# Designing a minibinder for 5-formyltetrahydrofolate cyclo-ligase

The target is 5-formyltetrahydrofolate cyclo-ligase, an enzyme of folate metabolism, from Clostridiaceae. Its site combines a largely polar helix with neighbouring loops and strands bearing aromatic side chains.

Target sequence: MFNNKKAIRNYIYNLRDNMKEEEKSLWDESIEKKLITHSLYEASSTIFIYVSFRGEVYTHNIIKNALQKNIKICVPKINKQEKIMEAYYINSMEDLEEGYFKVLEPKEYCKRTNNEDIDLIVSPGVAFDKEGGRVGYGGGFYDRFIGSLSKEIPVIALAYKFQILDKVILEDTDKKVDEILIND

Starting 72-residue binder: LGEGLDNFYFLLAQQFEGQREIREALEELLQAVADGRATPEQVVAWVAERSGVDAEEIDEELREALEEDAAQ

Co-folded model of the target and the binder:
Amino acid sequence: MFNNKKAIRNYIYNLRDNMKEEEKSLWDESIEKKLITHSLYEASSTIFIYVSFRGEVYTHNIIKNALQKNIKICVPKINKQEKIMEAYYINSMEDLEEGYFKVLEPKEYCKRTNNEDIDLIVSPGVAFDKEGGRVGYGGGFYDRFIGSLSKEIPVIALAYKFQILDKVILEDTDKKVDEILIND
Amino acid sequence: LGEGLDNFYFLLAQQFEGQREIREALEELLQAVADGRATPEQVVAWVAERSGVDAEEIDEELREALEEDAAQ
Repeated sequence: MFNNKKAIRNYIYNLRDNMKEEEKSLWDESIEKKLITHSLYEASSTIFIYVSFRGEVYTHNIIKNALQKNIKICVPKINKQEKIMEAYYINSMEDLEEGYFKVLEPKEYCKRTNNEDIDLIVSPGVAFDKEGGRVGYGGGFYDRFIGSLSKEIPVIALAYKFQILDKVILEDTDKKVDEILIND
Repeated sequence: LGEGLDNFYFLLAQQFEGQREIREALEELLQAVADGRATPEQVVAWVAERSGVDAEEIDEELREALEEDAAQ
């Protein structure tokens, strides 16, 4: 059992280093299928979803699927001065460009989302537990974004099976996810 | 490491996914900065060269991390 978030993150990053490209691709496909057939996804008019980076569960095909079905997609952009995560609409992957720390973010012409319109949040993370505990990358951006919402919006996390631990350490400001979709 | 430098480390750990030896070297370099054996400028240059991240972005995050640790 881990006694701090640093140990949890180190453990998971070492496991992620061992992923082979072929197995990651199969796992991404498995998770994608579970999300795009999920009742919450199918019922959504507007989805807030991360744009996957590096070893994260791949979301680009999920985004394309949603746009093809006329589901509105908004994605995060970091406002560095305010130290918050903001949501912006995109109409295609071409609306993205490399931004802060080379993470893809919406281009300047993209419109800010009215957060009250978001029906579903699709969240990344480093580690999770079966009760919905989530350890993020350390910036607290998702926790603050979720905490700033005027209504409760369902949060589905995407994770590889090895990212699920028996228990994770949570602080008072940490937000739990409602469901975690993992690969077979 | 202090909490600030740990957070900085994990921000960069994602940049170096699949490159365990580089992440281990980064952690050692950050420990050297914490111990006064290396400078923040050395970290910025080292990370920029290996990640392709803008040096100004790296510097901003590193300085915030160091300020956080100094406040503790």

All structures and outcomes here are computed predictions, untested by experiment. Each mutant is made from, and compared with, the template: the best design so far.

## The binder's first helix and flanking contacts

What happens with Y to F at position 9 and F to K at position 10?

Result: The predicted effect is strongly negative. In the template, binder F10 rests against target K6, R9, N10 and Y13, while Y9 hardly reaches the target. The mutant cannot be placed reliably, so charge repulsion involving the lysine is only a possibility.

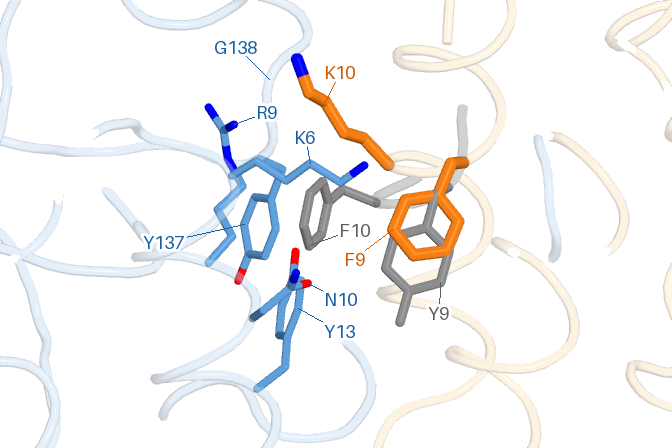
Y to F at position 9 and F to K at position 10, old side chains gray and new orange, with target K6, R9, N10 and Y13 in blue. These views use one predicted model apiece and draw its polar contacts as dashes; some don't hold up in repeat predictions, and the text doesn't count them.

What does F to N at position 10 do alone?

Result: Its predicted effect is negative. Of the ring's partners, asparagine keeps only target R9. A new hydrogen bond from binder Y9 to target N10 apparently cannot compensate.

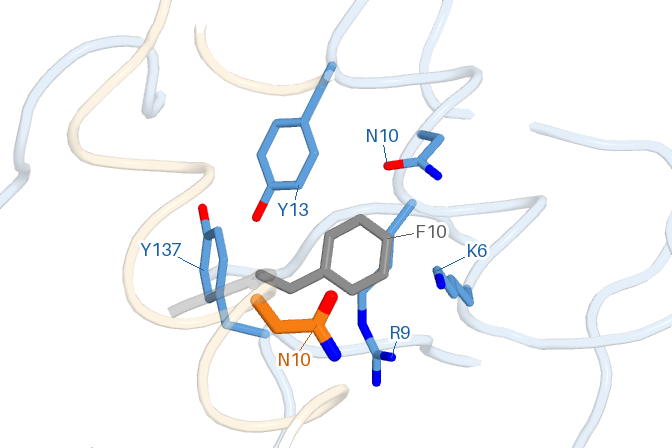
F to N at position 10, with target R9, N10 and Y13.

How about R to K at position 20 with E to F at position 60?

Result: The predicted effect is neutral, and the template stays. Binder K20 still touches target N14 but loses arginine's hydrogen bonds there and its salt bridge to target D17, suggesting these are dispensable. Position 60 only grazes target K80 either way.

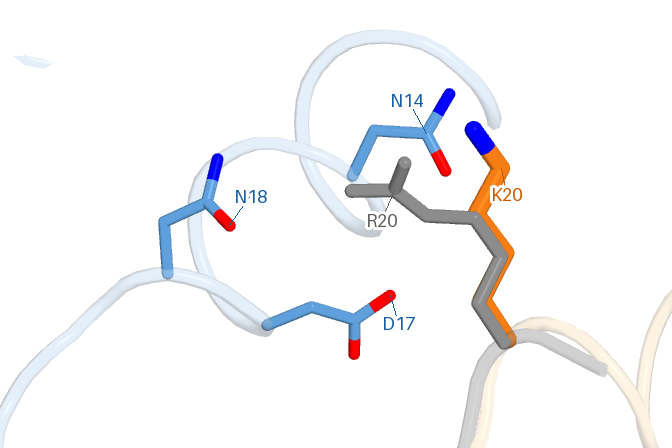
R to K at position 20, with target N14, D17 and N18.

What follows from F to Y at position 10 and E to D at position 57?

Result: The pair has a negative predicted effect. Binder Y10 hydrogen-bonds to target N10 and the K6 backbone but leaves Y13. The shorter D57 trades a bond to the target F101 backbone for a salt bridge with K80. Either loss could matter.

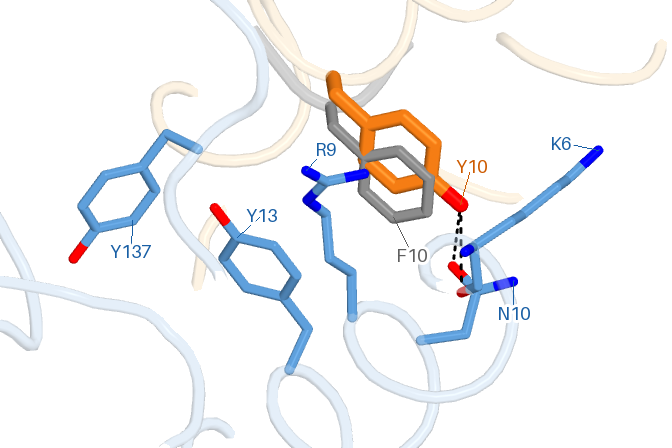
F to Y at position 10, with target K6, N10 and Y13.

## The first helix and the loop beyond it

What happens with Q to H at position 15 and G to K at position 18?

Result: The predicted effect is positive, and this mutant becomes the template. Binder H15 preserves glutamine's contacts with target F53 and F101. In the loop, K18 adds packing against target D17 and hydrogen bonds to the D17 and M19 backbones, while binder N7 gains target G138. The lysine's reach may help, but neither mutation is tested alone.

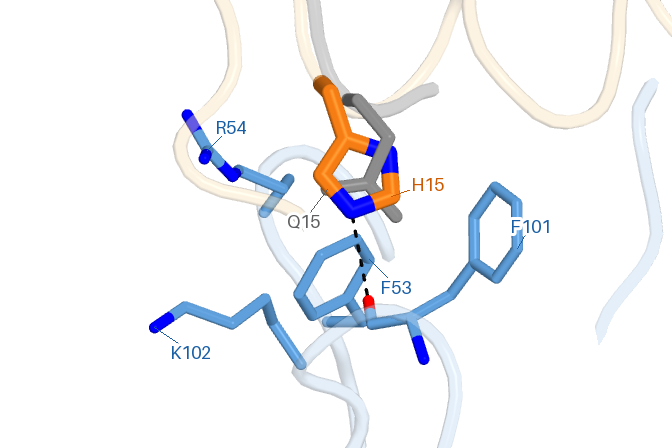
Q to H at position 15, with target F53 and F101.

What about L to F at position 1 and F to L at position 10?

Result: Here the predicted effect is negative. The smaller binder L10 touches target R9 and Y137, giving up K6, N10 and Y13. Binder D6 and N7 also lose polar links, while position 1 remains peripheral.

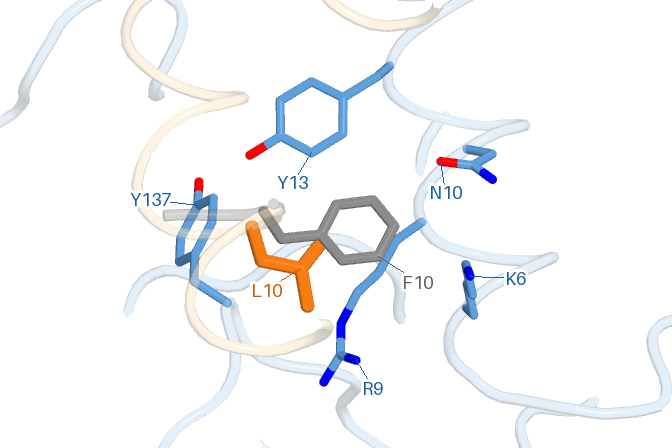
F to L at position 10, with target R9, Y13 and Y137.

How do H to D at position 15 and E to Y at position 27 fare?

Result: Their predicted effect is strongly negative. Binder H15 lies against target F53 and F101 in the template, and E27 pairs with target K6. A charge among aromatic rings or a broken salt bridge could be costly, but the mutant yields no dependable placement to check.

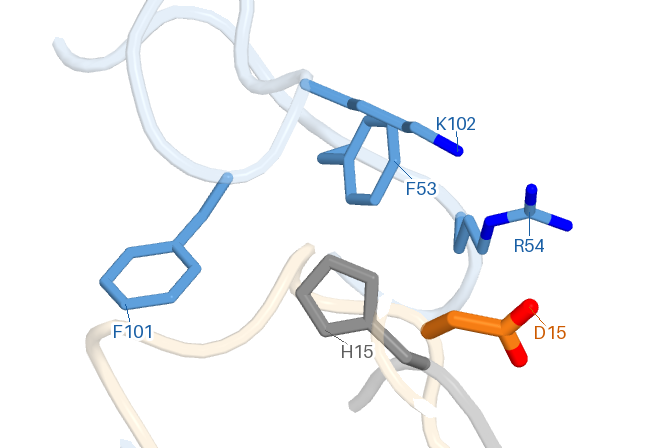
H to D at position 15, with target F53 and F101.

What comes of E to D at position 17 and G to Q at position 52?

Result: The predicted effect is negative. Binder E17 forms a salt bridge with target R16 and contacts R54 and G55; aspartate seems too short to do so. Position 52 stays at the fringe, near target K102.

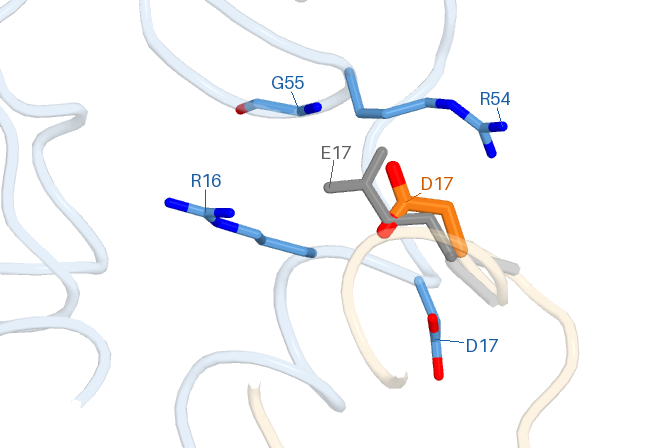
E to D at position 17, with target R16, R54 and G55.

What happens with Q to R at position 14 and E to Y at position 17?

Result: The predicted effect is positive, and both mutations enter the template. Binder R14 leaves target Y13, keeps F53 and Y137, and adds a salt bridge to E56. Binder Y17 replaces glutamate's polar links with packing across target R16, M19, R54 and G55. Charge pairing and the broad ring may both contribute.

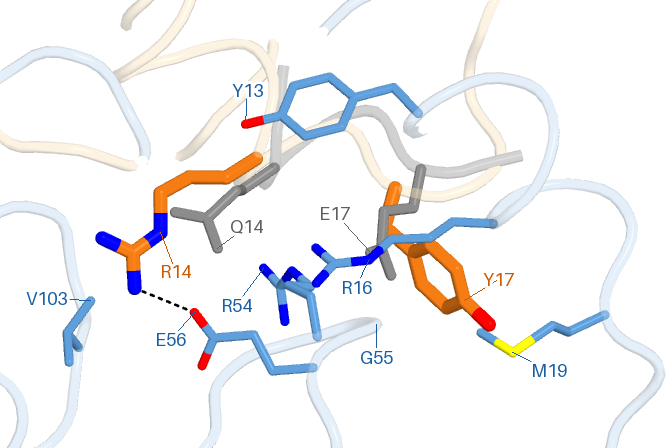
Q to R at position 14 and E to Y at position 17, with target R16, M19, R54 and E56.

## The target's polar helix and aromatic patch

What does R to N at position 23 do?

Result: The predicted effect is neutral, leaving the template unchanged. Asparagine loses arginine's contacts with target Y13, N14 and D17. New hydrogen bonds from binder A13 and R20 may offset this.

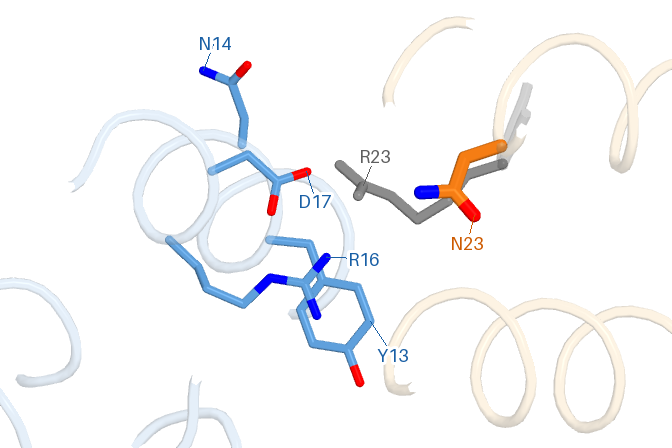
R to N at position 23, with target Y13, N14 and D17.

How about N to D at position 7 and K to G at position 18?

Result: This gives a negative predicted effect. Binder D7 loses the hydrogen bond to the target G138 backbone, perhaps because aspartate lacks an amide donor. Without a side chain, G18 keeps only its backbone bond to target D17.

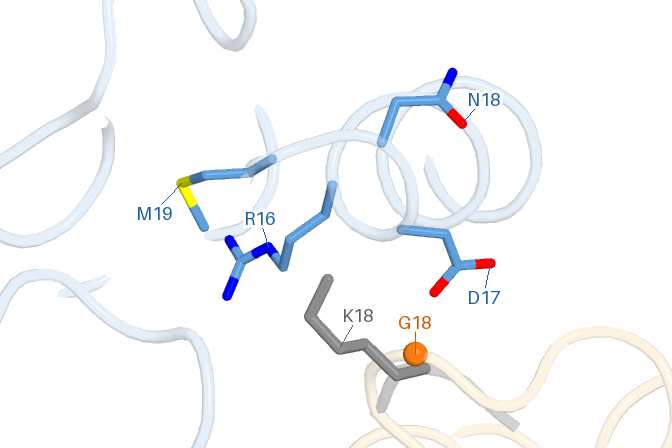
K to G at position 18, with target D17 and M19.

What follows from L to F at position 12 and E to S at position 57?

Result: The predicted effect is negative. Binder position 12 still touches target F101, but S57 retains only target Y100, losing the K80 salt bridge and the F101 contacts. Serine's short reach and lack of charge are plausible causes.

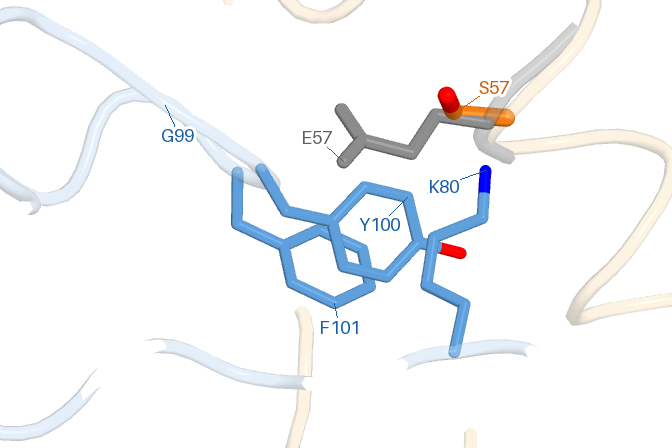
E to S at position 57, with target K80, Y100 and F101.

What about L to K at position 11 and R to L at position 20?

Result: Together they have a negative predicted effect. Binder K11 keeps target Y100 and F101 and adds a hydrogen bond to Y100, though its charge may suit those rings poorly. L20 largely withdraws from target N14 and D17.

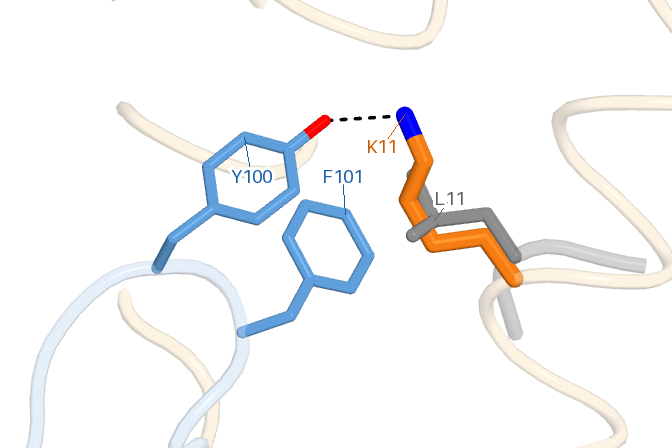
L to K at position 11, with target Y100 and F101.

## Around the target's Y13, Y137 and F101

What happens with F to D at position 10 and R to P at position 14?

Result: The predicted effect is neutral, so neither is kept. Binder D10 trades broad packing for a salt bridge to target R9 and a hydrogen bond to Y13. P14 retains target F53 and Y137 but loses E56. Gains and losses may cancel.

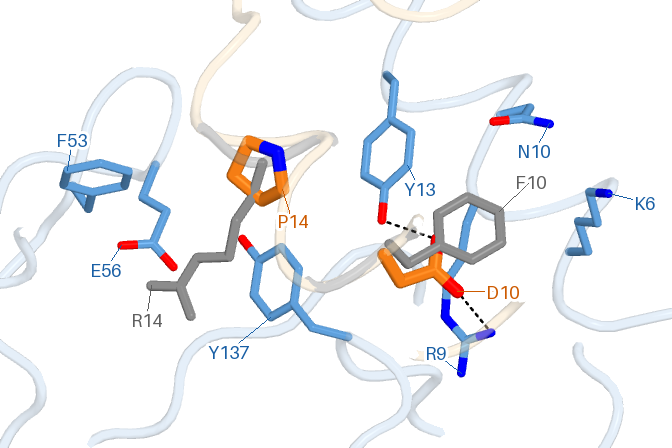
F to D at position 10 and R to P at position 14, with target R9, Y13, F53 and E56.

How do F to Y at position 10 and I to F at position 58 fare?

Result: Their predicted effect is strongly negative. Binder Y10 loses target N10 and Y13. F58, like isoleucine, only brushes target F101, while binder L11 and V53 lose that ring. Added bulk may shift the interface.

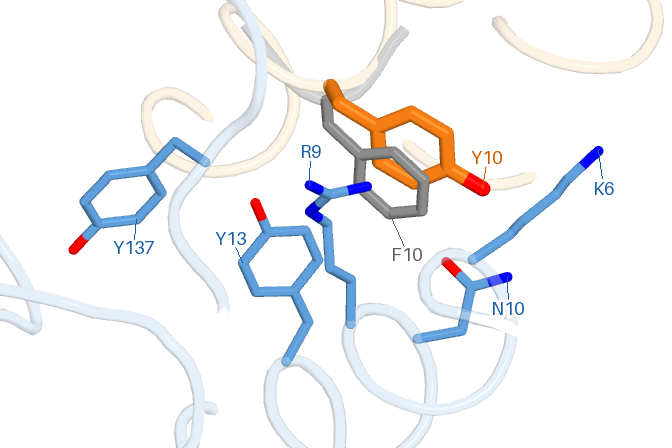
F to Y at position 10, with target K6, R9 and Y13.

What does F to N at position 10 do in the current template?

Result: The predicted effect is positive, and the mutation is carried forward. Binder N10 gives up phenylalanine's packing, instead resting on target Y137 and hydrogen-bonding to its backbone and to Y13. Binder D6, Y9 and I58 gain contacts too. The same mutation is unfavorable in the starting design, so the changes at positions 14, 15, 17 and 18 probably help position the amide.

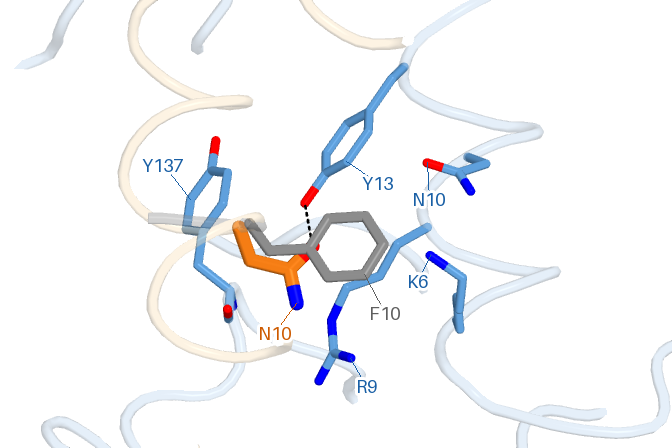
F to N at position 10, with target Y13 and Y137.

What comes of Y to F at position 17 and E to D at position 57?

Result: The predicted effect is strongly negative. Binder F17 loses tyrosine's packing, making just a backbone bond to target R16. D57 stays on target F101 but loses the K80 salt bridge. The missing hydroxyl, the shorter acid or both may be responsible.

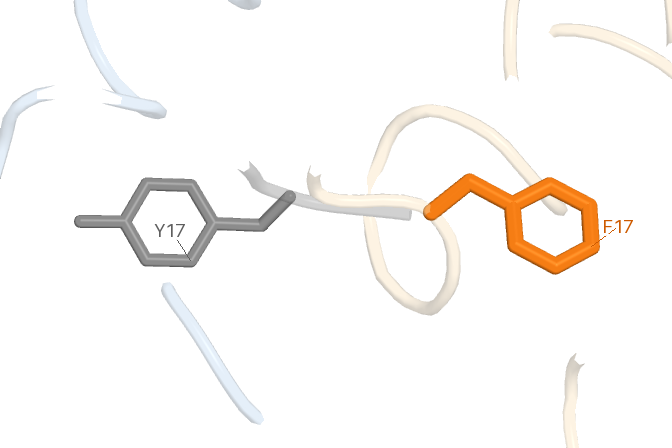
Y to F at position 17, with the old binder overlaid on the new pose and no target residue near enough to draw.

## The whole interface

The best design carries H15, K18, R14, Y17 and N10. Relative to the start, the predicted effect is strongly positive, and the interface is modelled with confidence.

Final sequence: LGEGLDNFYNLLARHFYKQREIREALEELLQAVADGRATPEQVVAWVAERSGVDAEEIDEELREALEEDAAQ

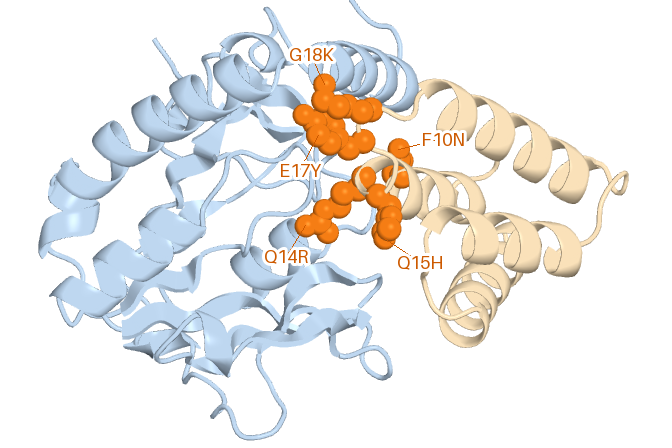
The final complex, target pale blue and binder pale orange, with side chains that differ from the start as orange spheres.

The predictions favor hydrophobic binder residues L11, L12, V53 and I58 around target F101, with a glutamate at position 57 reaching both that residue's backbone and target K80. They favor binder R14 and H15 against target F53, the arginine also pairing with target E56. In the binder's loop, tyrosine at 17 and lysine at 18 cover the target around R16, D17 and M19. With these in place, position 10 is best served by a small amide linking target Y13 and Y137.

Binder positions 20 and 23 tolerate lysine and asparagine respectively. The predictions discourage lysine, leucine or tyrosine at 10, lysine at 11, aspartate at 15, and smaller side chains at 17, 18 or 57, although each warning rests on paired mutations.